# Side-chain replacements in a minibinder against a cyanobacterial acyltransferase

The target is an acyltransferase from Cyanobacteriota: MQTAQDKKLRYQICCEKLPLAVYREVAAHLRQVEGVETGLIPQQSQHFDYTQSQVGGLWVEYSEQVNPGARQQVDRILAYYSDRFGPWEPS

The starting design is an 89-residue minibinder: GLTKKDFEKGFNKLSDKDKKNFKKLFKKLFGDSAPEKLSIFIKGFSADSKYAYLFYSFVRKFIEKNPDLKKDLEDLFWLFQKIEEILNQ

A model of the two together, with the target as the first chain:
Amino acid sequence: MQTAQDKKLRYQICCEKLPLAVYREVAAHLRQVEGVETGLIPQQSQHFDYTQSQVGGLWVEYSEQVNPGARQQVDRILAYYSDRFGPWEPS
Amino acid sequence: GLTKKDFEKGFNKLSDKDKKNFKKLFKKLFGDSAPEKLSIFIKGFSADSKYAYLFYSFVRKFIEKNPDLKKDLEDLFWLFQKIEEILNQ
Repeated sequence: MQTAQDKKLRYQICCEKLPLAVYREVAAHLRQVEGVETGLIPQQSQHFDYTQSQVGGLWVEYSEQVNPGARQQVDRILAYYSDRFGPWEPS
Repeated sequence: GLTKKDFEKGFNKLSDKDKKNFKKLFKKLFGDSAPEKLSIFIKGFSADSKYAYLFYSFVRKFIEKNPDLKKDLEDLFWLFQKIEEILNQ
């Protein structure tokens, strides 16, 4: 997990081999935090293939007026998934 | 969330191969329960953050208990993603 980059209003992360359904779970979980928006980053592909990861990661964005606890809540959520699926990397 | 009407519009714009794959895959997974399960998946796939979280966490736990279905469910979610992308054009 980035330490200094965790202070940015917007960042992008990925988790190697994380399934699409889990990426959507993470996004839905993060959106429950007030002042937080997130979305999936598509993997560029010119050929459809059911067997390949089709998600390049997710972006996280905080509103400028987000309360101080939102960062901590997001970090807790991301840690829950990294404990189960592997580390989040900058992307 | 995604309405049934919007889902049908996006589904109809899939390639013939993807349409056939979707139908075959959904019948394989759910059999005679496919129509009921389709309604649940349409609502869950694009629901608001709280319901979507519950839906996806349930699917994840279901896969953990049924690992032989993992590939089929992952393929199904990719087809839903493609439908959503078509609708957002």

The target site centres on a helix bearing nonpolar Leu20, Ala21 and Ala28 alongside charged Arg24 and Glu25. Around it lie the target's helical Tyr80 and Phe85 and loop residues including Pro19, Phe48, Tyr50 and Gln54. The binder faces this surface mainly with helices 4 and 5.

All structures and outcomes here are computed predictions, not laboratory measurements. Each trial modifies the incumbent, the best design so far, and is compared with it.

## Asp18Asn + Ser57Gly

What follows from Asp18Asn + Ser57Gly? Predicted affinity is lower. In binder helix 2, position 18 gives up a marginal contact with target Tyr50, while position 57 in helix 4 still grazes target Glu25. Glycine may destabilize the helix, but the replacements are not tested separately.

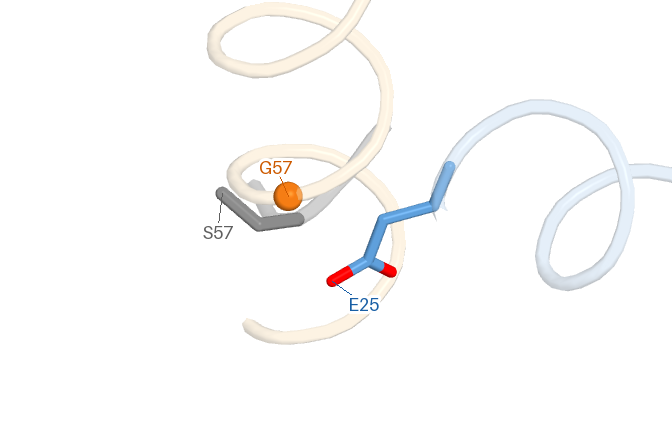
Ser57Gly beside target Glu25, with the old side chain gray, the new one orange and target residues blue. The close-ups each come from a single predicted structure, whose polar contacts are dashed; the discussion ignores those that don't recur across predictions.

## Gln81Met

How does Gln81Met fare in helix 5? It ranks lower. Glutamine rests against target Leu20 and hydrogen-bonds to target Arg24. Methionine keeps only the packing, suggesting that the polar amide is useful in this design.

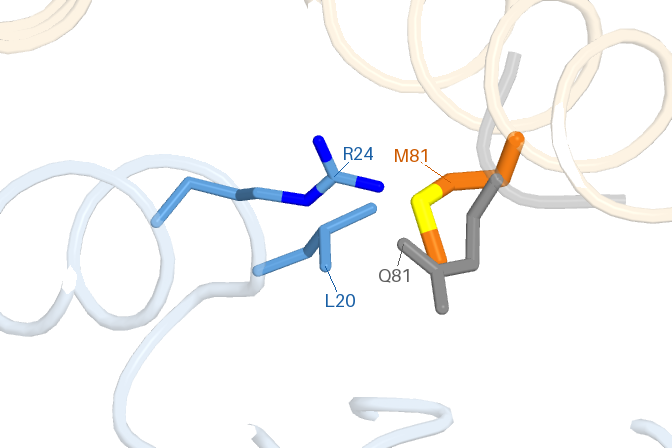
Gln81Met with target Leu20 and Arg24.

## Ala52Ser + Asp75Lys

What does Ala52Ser + Asp75Lys do? The pair is predicted to be neutral and is not kept. Either small residue at position 52 in helix 4 only brushes target Ala28, and position 75 in helix 5 has no lasting target contact with either charge.

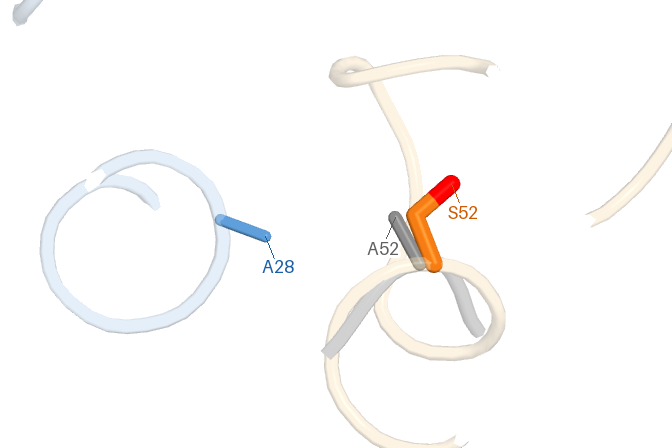
Ala52Ser beside target Ala28.

## Lys50Leu

What is the effect of Lys50Leu in helix 4? It is predicted to be tolerated, without displacing the incumbent. Lysine and leucine alike only skim target Gln32, so the lost charge probably matters little there.

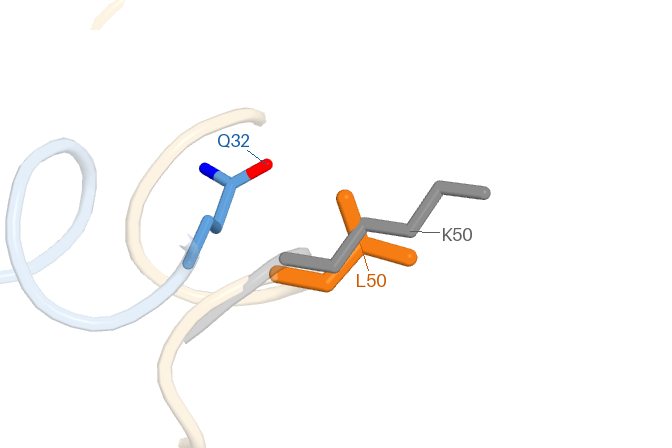
Lys50Leu beside target Gln32.

## Ser49Thr + Glu74Lys

How does the design respond to Ser49Thr + Glu74Lys? The modelled interaction gets far weaker. In the incumbent, loop residue Ser49 lies against target Ala28 and Arg31, and Glu74 in helix 5 meets target Pro19. The variant cannot be placed reliably on the target, so either the added branch or the reversed charge could be responsible.

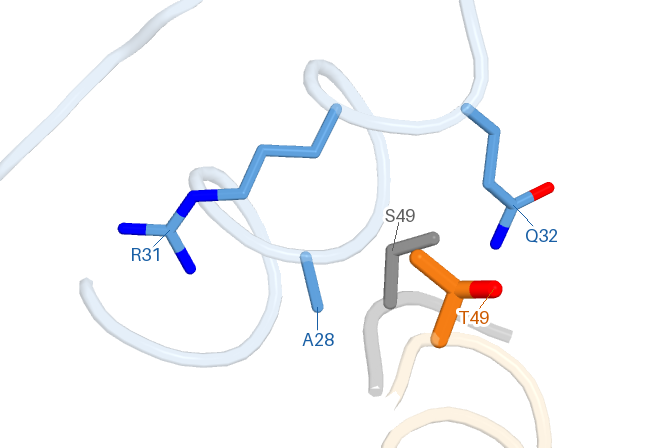
Ser49Thr laid onto the earlier design's pose, with target Ala28, Arg31 and Gln32.

## Ser57Tyr + Arg60Phe

What happens when Ser57Tyr + Arg60Phe brings aromatic rings into helix 4? The pair is predicted to be severely damaging. Ser57 grazes target Glu25, while Arg60 forms a salt bridge with that glutamate, leans on target Phe85 and hydrogen-bonds to target Tyr80. No dependable arrangement emerges for the variant. Phenylalanine cannot supply the charge pairing, and tyrosine may crowd the same spot.

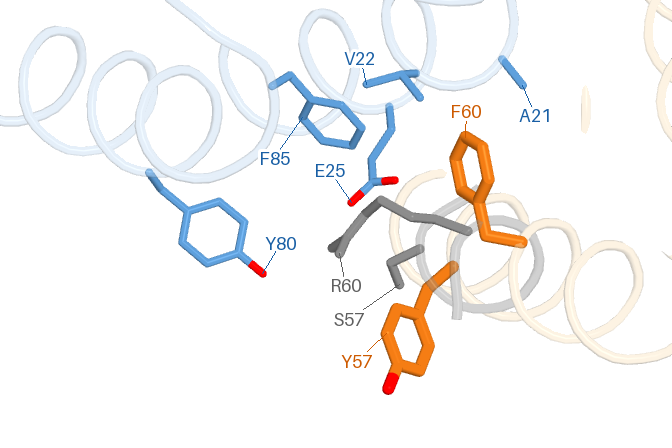
Ser57Tyr + Arg60Phe with target Glu25, Tyr80, Phe85 and their neighbours.

## Arg60Gln + Asp75Ser

Where does Arg60Gln + Asp75Ser rank? Far lower, and its placement on the target is uncertain. Binder Asp75 has no steady contact to lose, whereas the shorter, uncharged Gln60 cannot reproduce the salt bridge to target Glu25. That makes position 60 the likelier cause, though it is not isolated.

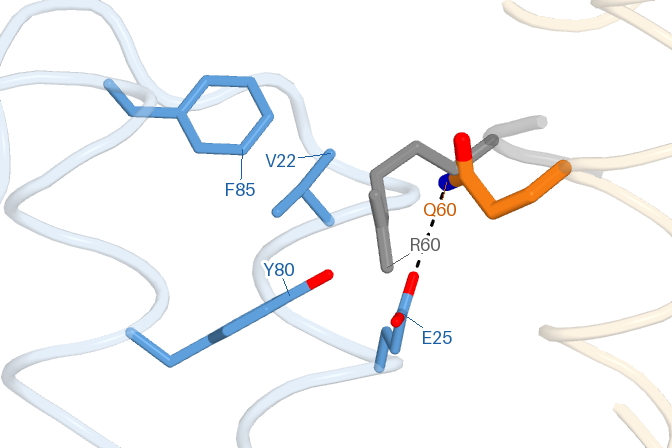
Arg60Gln with target Val22, Glu25, Tyr80 and Phe85.

## Gln81Glu

What comes of exchanging amide for acid with Gln81Glu? Predicted affinity is much lower. Glutamate still lies against target Leu20, and the hydrogen bond to target Arg24 becomes a salt bridge. These contacts do not explain the drop. One possibility is that partly burying a charge near binder Glu84 costs more than the bridge returns.

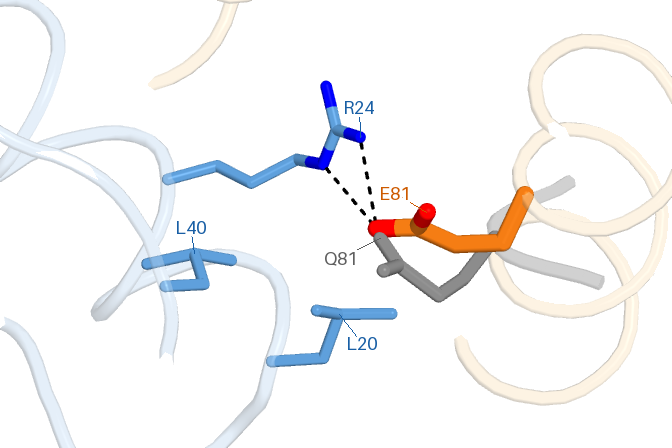
Gln81Glu with target Leu20, Arg24 and Leu40.

## Phe45Asp + Gln81Leu

How does Phe45Asp + Gln81Leu compare with the incumbent? It is predicted to be strongly deleterious. Phe45 in helix 3 offers target Arg24 packing and a backbone hydrogen bond, which aspartate trades for a salt bridge. Leu81 cannot make glutamine's hydrogen bond and only brushes target Leu20, Arg24 and Val55. Binder Arg60 also loses its bond to target Tyr80. A new charge pair apparently cannot offset these losses.

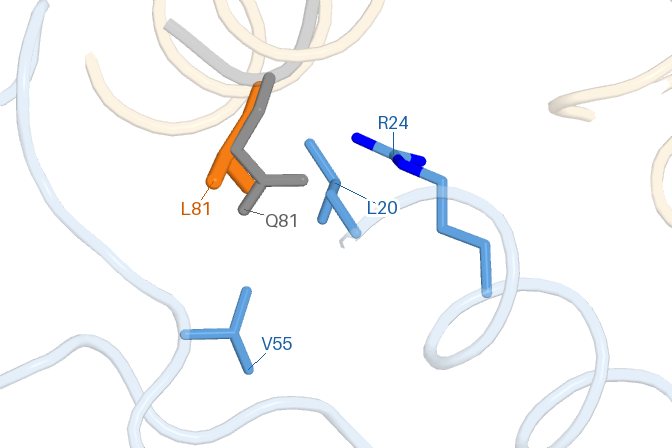
Gln81Leu with target Leu20, Arg24 and Val55.

## Gln81Glu + Glu84Met

What if Gln81Glu + Glu84Met shifts a negative charge along helix 5? The modelled interaction gets much weaker. The salt bridge with target Arg24 passes from position 84 to 81, which stops packing against target Leu20, and Met84 finds no steady partner. Binder Phe45 loses its backbone hydrogen bond to target Arg24, and binder Tyr56 its packing against target Ala21. Where the acid sits seems to matter.

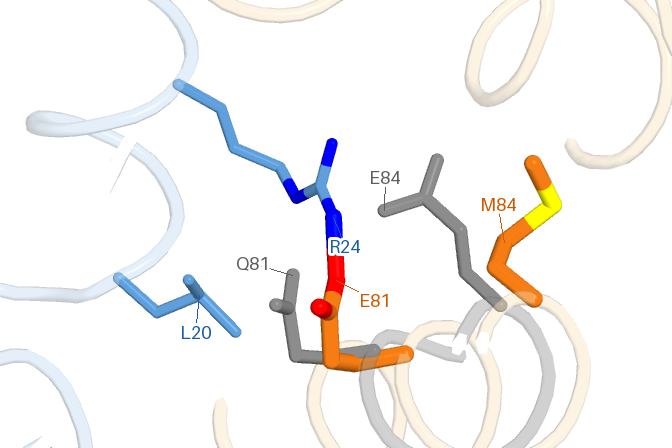
Gln81Glu + Glu84Met with target Leu20 and Arg24.

## Phe77Trp

How does a larger ring fare in helix 5, with Phe77Trp? It is predicted to be highly damaging. Phenylalanine sits against the small target Ala21, and the tryptophan variant has no reliable placement. The space this close to the target helix may be too tight for an indole.

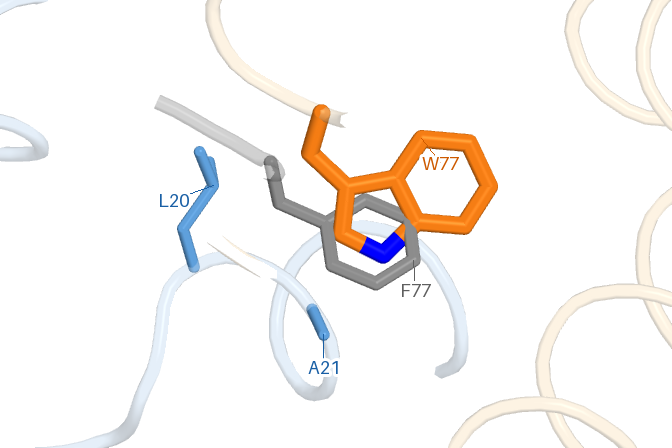
Phe77Trp with target Leu20 and Ala21.

## Trp78Leu

What does Trp78Leu do at the next position? The design ranks far lower. Tryptophan lies against target Gln54, whereas leucine scarcely reaches target Leu20, and binder Gln81 loses its hydrogen bond to target Arg24. The broad ring probably spans a gap to the target loop that leucine cannot fill.

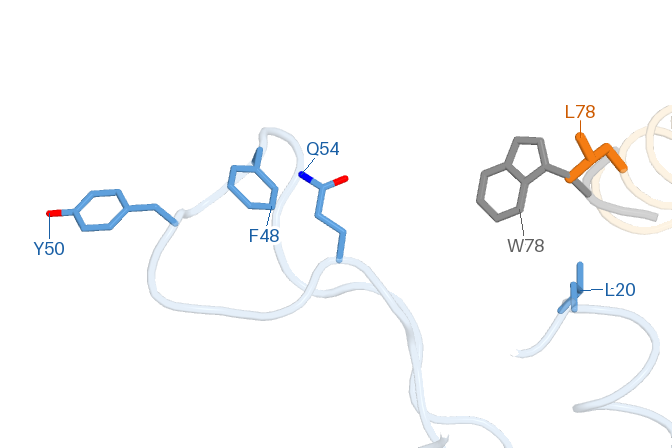
Trp78Leu with target Leu20, Phe48, Tyr50 and Gln54.

## Tyr56Trp

How does a larger ring fare in helix 4, with Tyr56Trp? It is predicted to be advantageous, and this variant becomes the incumbent. Both rings contact target Ala21, Arg24 and Glu25. Tryptophan may cover the alanine and the nonpolar stems of the charged residues more fully. The gain comes even though binder Phe45 loses its backbone hydrogen bond to target Arg24.

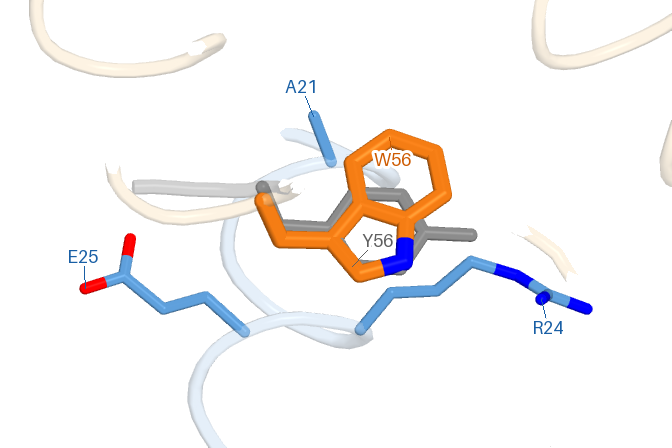
Tyr56Trp with target Ala21, Arg24 and Glu25.

## Lys70Ala + Asp75Lys

What follows from Lys70Ala + Asp75Lys in helix 5? Predicted affinity is higher, and both replacements are carried forward. Neither old residue has a steady target contact, but Ala70 grazes target Tyr50 and Lys75 lies against target Phe48, whose ring suits lysine's long hydrocarbon stem.

Binder Tyr53, Lys71 and Glu74 gain packing against target Gln32, Tyr50 and Pro19, respectively. Meanwhile binder Trp78 loses packing against target Leu20 and Val55, and binder Gln81 its bond to target Arg24. Helix 5 may be settling toward the target loop. Neither replacement can take sole credit, particularly as Asp75Lys also belongs to an earlier neutral pair.

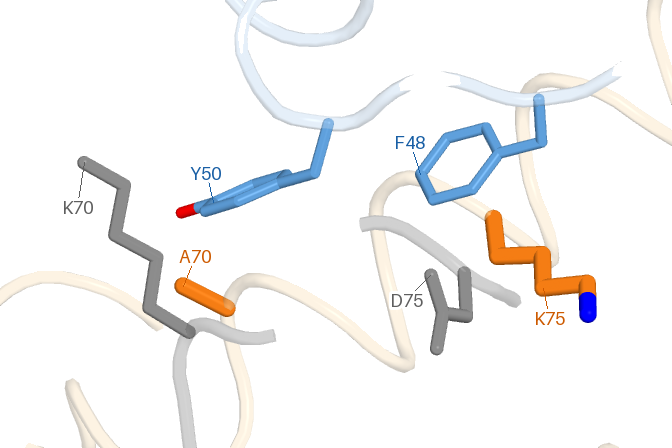
Lys70Ala + Asp75Lys with target Phe48 and Tyr50.

## Glu36Lys + Asp48Leu

What is the effect of Glu36Lys + Asp48Leu? Predicted affinity is about the same, and the incumbent stays. Binder positions 36, in helix 3, and 48, in a loop, make no persistent target contact before or after, which probably explains the indifference.

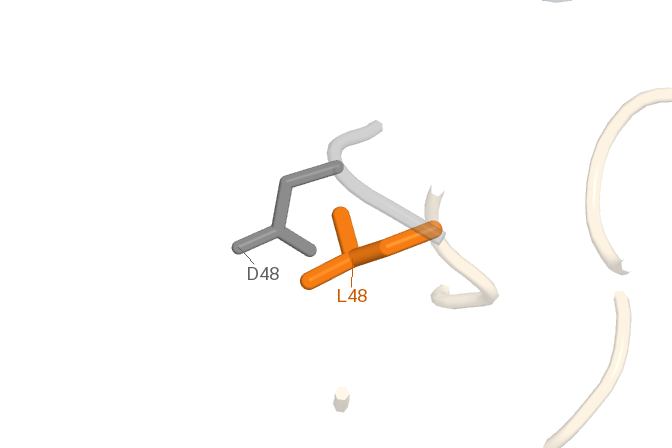
Asp48Leu, with no target residue close enough to be drawn.

## Arg60Met + Glu74Trp

What happens when Arg60Met + Glu74Trp exchanges charges for nonpolar groups? The pair is predicted to be strongly deleterious. Met60 contacts target Ala21 and Val22, giving up arginine's salt bridge to target Glu25 and packing against target Phe85.

In this incumbent, Glu74 nestles among target Pro19, Leu20, Phe48, Tyr50 and Gln54 and hydrogen-bonds to the Leu20 backbone. Tryptophan meets target Pro19, Ala21, Phe48 and Tyr50 but lacks that bond. Binder Ser57 and Phe77 also lose packing against target Glu25 and Leu20, respectively. Nonpolar contact seems a poor substitute for these polar anchors.

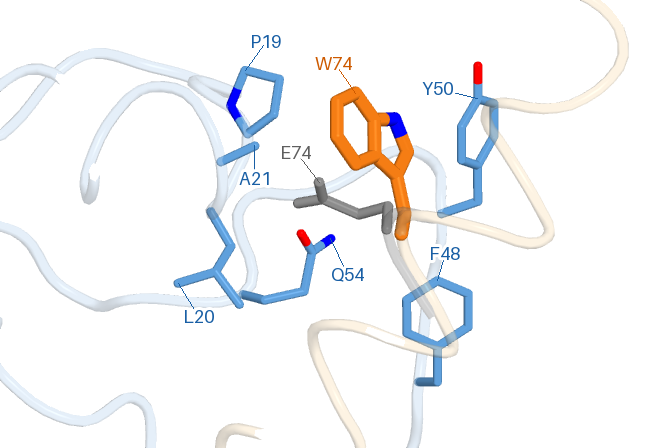
Glu74Trp with target Pro19, Leu20, Ala21, Phe48, Tyr50 and Gln54.

## Arg60Gln + Glu74Lys

Where does Arg60Gln + Glu74Lys rank? It ranks far lower, with no trustworthy model of the complex. Glutamine cannot form a salt bridge with target Glu25, and lysine's side chain cannot accept a hydrogen bond from the backbone of target Leu20. Either loss, or both, could account for the result.

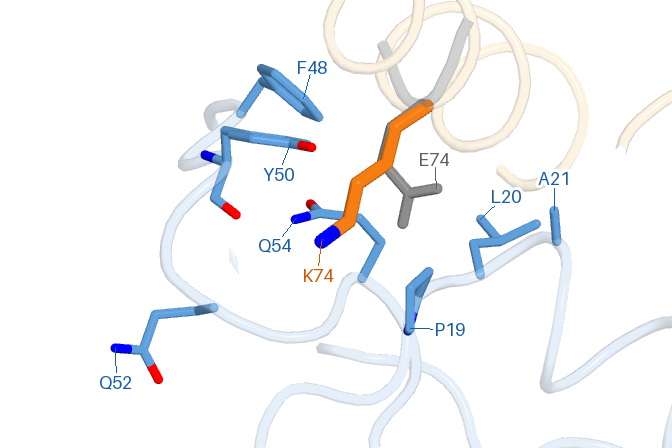
Glu74Lys laid onto the earlier design's pose, with target residues including Pro19, Leu20, Phe48 and Tyr50.

## Gln81Phe

How does the design respond to Gln81Phe? The replacement is predicted to be tolerated but is not kept. Gln81 now touches target Leu20 and hydrogen-bonds to the backbone of target Gln54. Phenylalanine instead reaches target Leu40, Pro42 and Val55, and binder Glu85 gains contact with that proline. This new packing may repay the lost bond, a compensation that methionine does not show in the starting design.

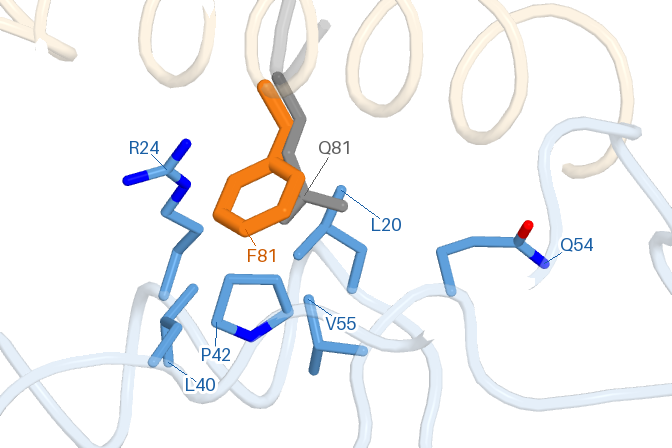
Gln81Phe with target Leu20, Arg24, Leu40, Pro42, Gln54 and Val55.

## Tyr51Glu + Lys71Glu

What does Tyr51Glu + Lys71Glu do? The modelled interaction gets stronger, and both replacements join the incumbent. Position 51 in helix 4 has no steady target contact either way, position 71 in helix 5 stays against target Tyr50, and binder Tyr53 loses its packing against target Gln32. The contacts do not explain the gain, though the added negative charge could act at longer range or within the binder.

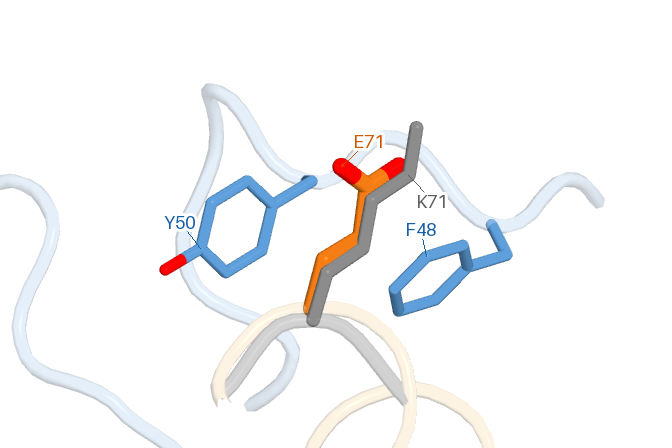
Lys71Glu with target Phe48 and Tyr50.

## Tyr51Glu + Tyr56Trp + Lys70Ala + Lys71Glu + Asp75Lys

Which design is best overall? The one carrying these five replacements ranks far higher than the start, and its interface is predicted with confidence.

Its sequence is: GLTKKDFEKGFNKLSDKDKKNFKKLFKKLFGDSAPEKLSIFIKGFSADSKEAYLFWSFVRKFIEKNPDLAEDLEKLFWLFQKIEEILNQ

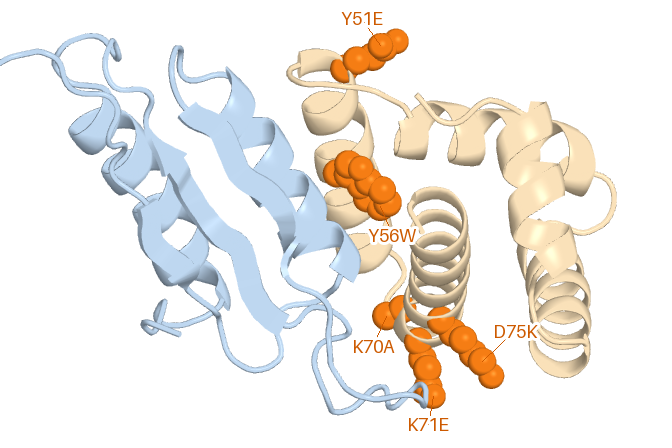
The final complex, with the target pale blue, the binder pale orange and side chains that differ from the start as orange spheres.

What does this target want from a binder? Along the target helix, the predictions favor aromatic side chains sized to their positions. Binder Phe45 covers target Arg24, binder Tyr53 meets target Glu25, Ala28 and His29, and binder Trp56 spans target Ala21, Arg24 and Glu25. Against target Leu20 and Ala21, binder position 77 ranks far higher with phenylalanine than with tryptophan.

They also favor precisely placed polar groups: binder Arg60 paired with target Glu25, binder Glu84 with target Arg24, and binder Glu74 with the backbone of target Leu20, although evidence for each comes from paired replacements. Binder position 81 suits uncharged glutamine, with phenylalanine tolerated in a later design.

At the target loop, the favored design uses broad or long side chains. Binder Trp78 rests on target His47, Phe48 and Gln54, binder Lys75 on target Phe48, and binder Glu71 on target Tyr50.

The predictions argue against shrinking binder Trp78 to leucine, enlarging Phe77, putting glutamate or methionine at 81, or removing the charges at 60, 74 and 84. They also caution against giving up an existing fit for a new salt bridge to target Arg24, since every variant that does so ranks far lower.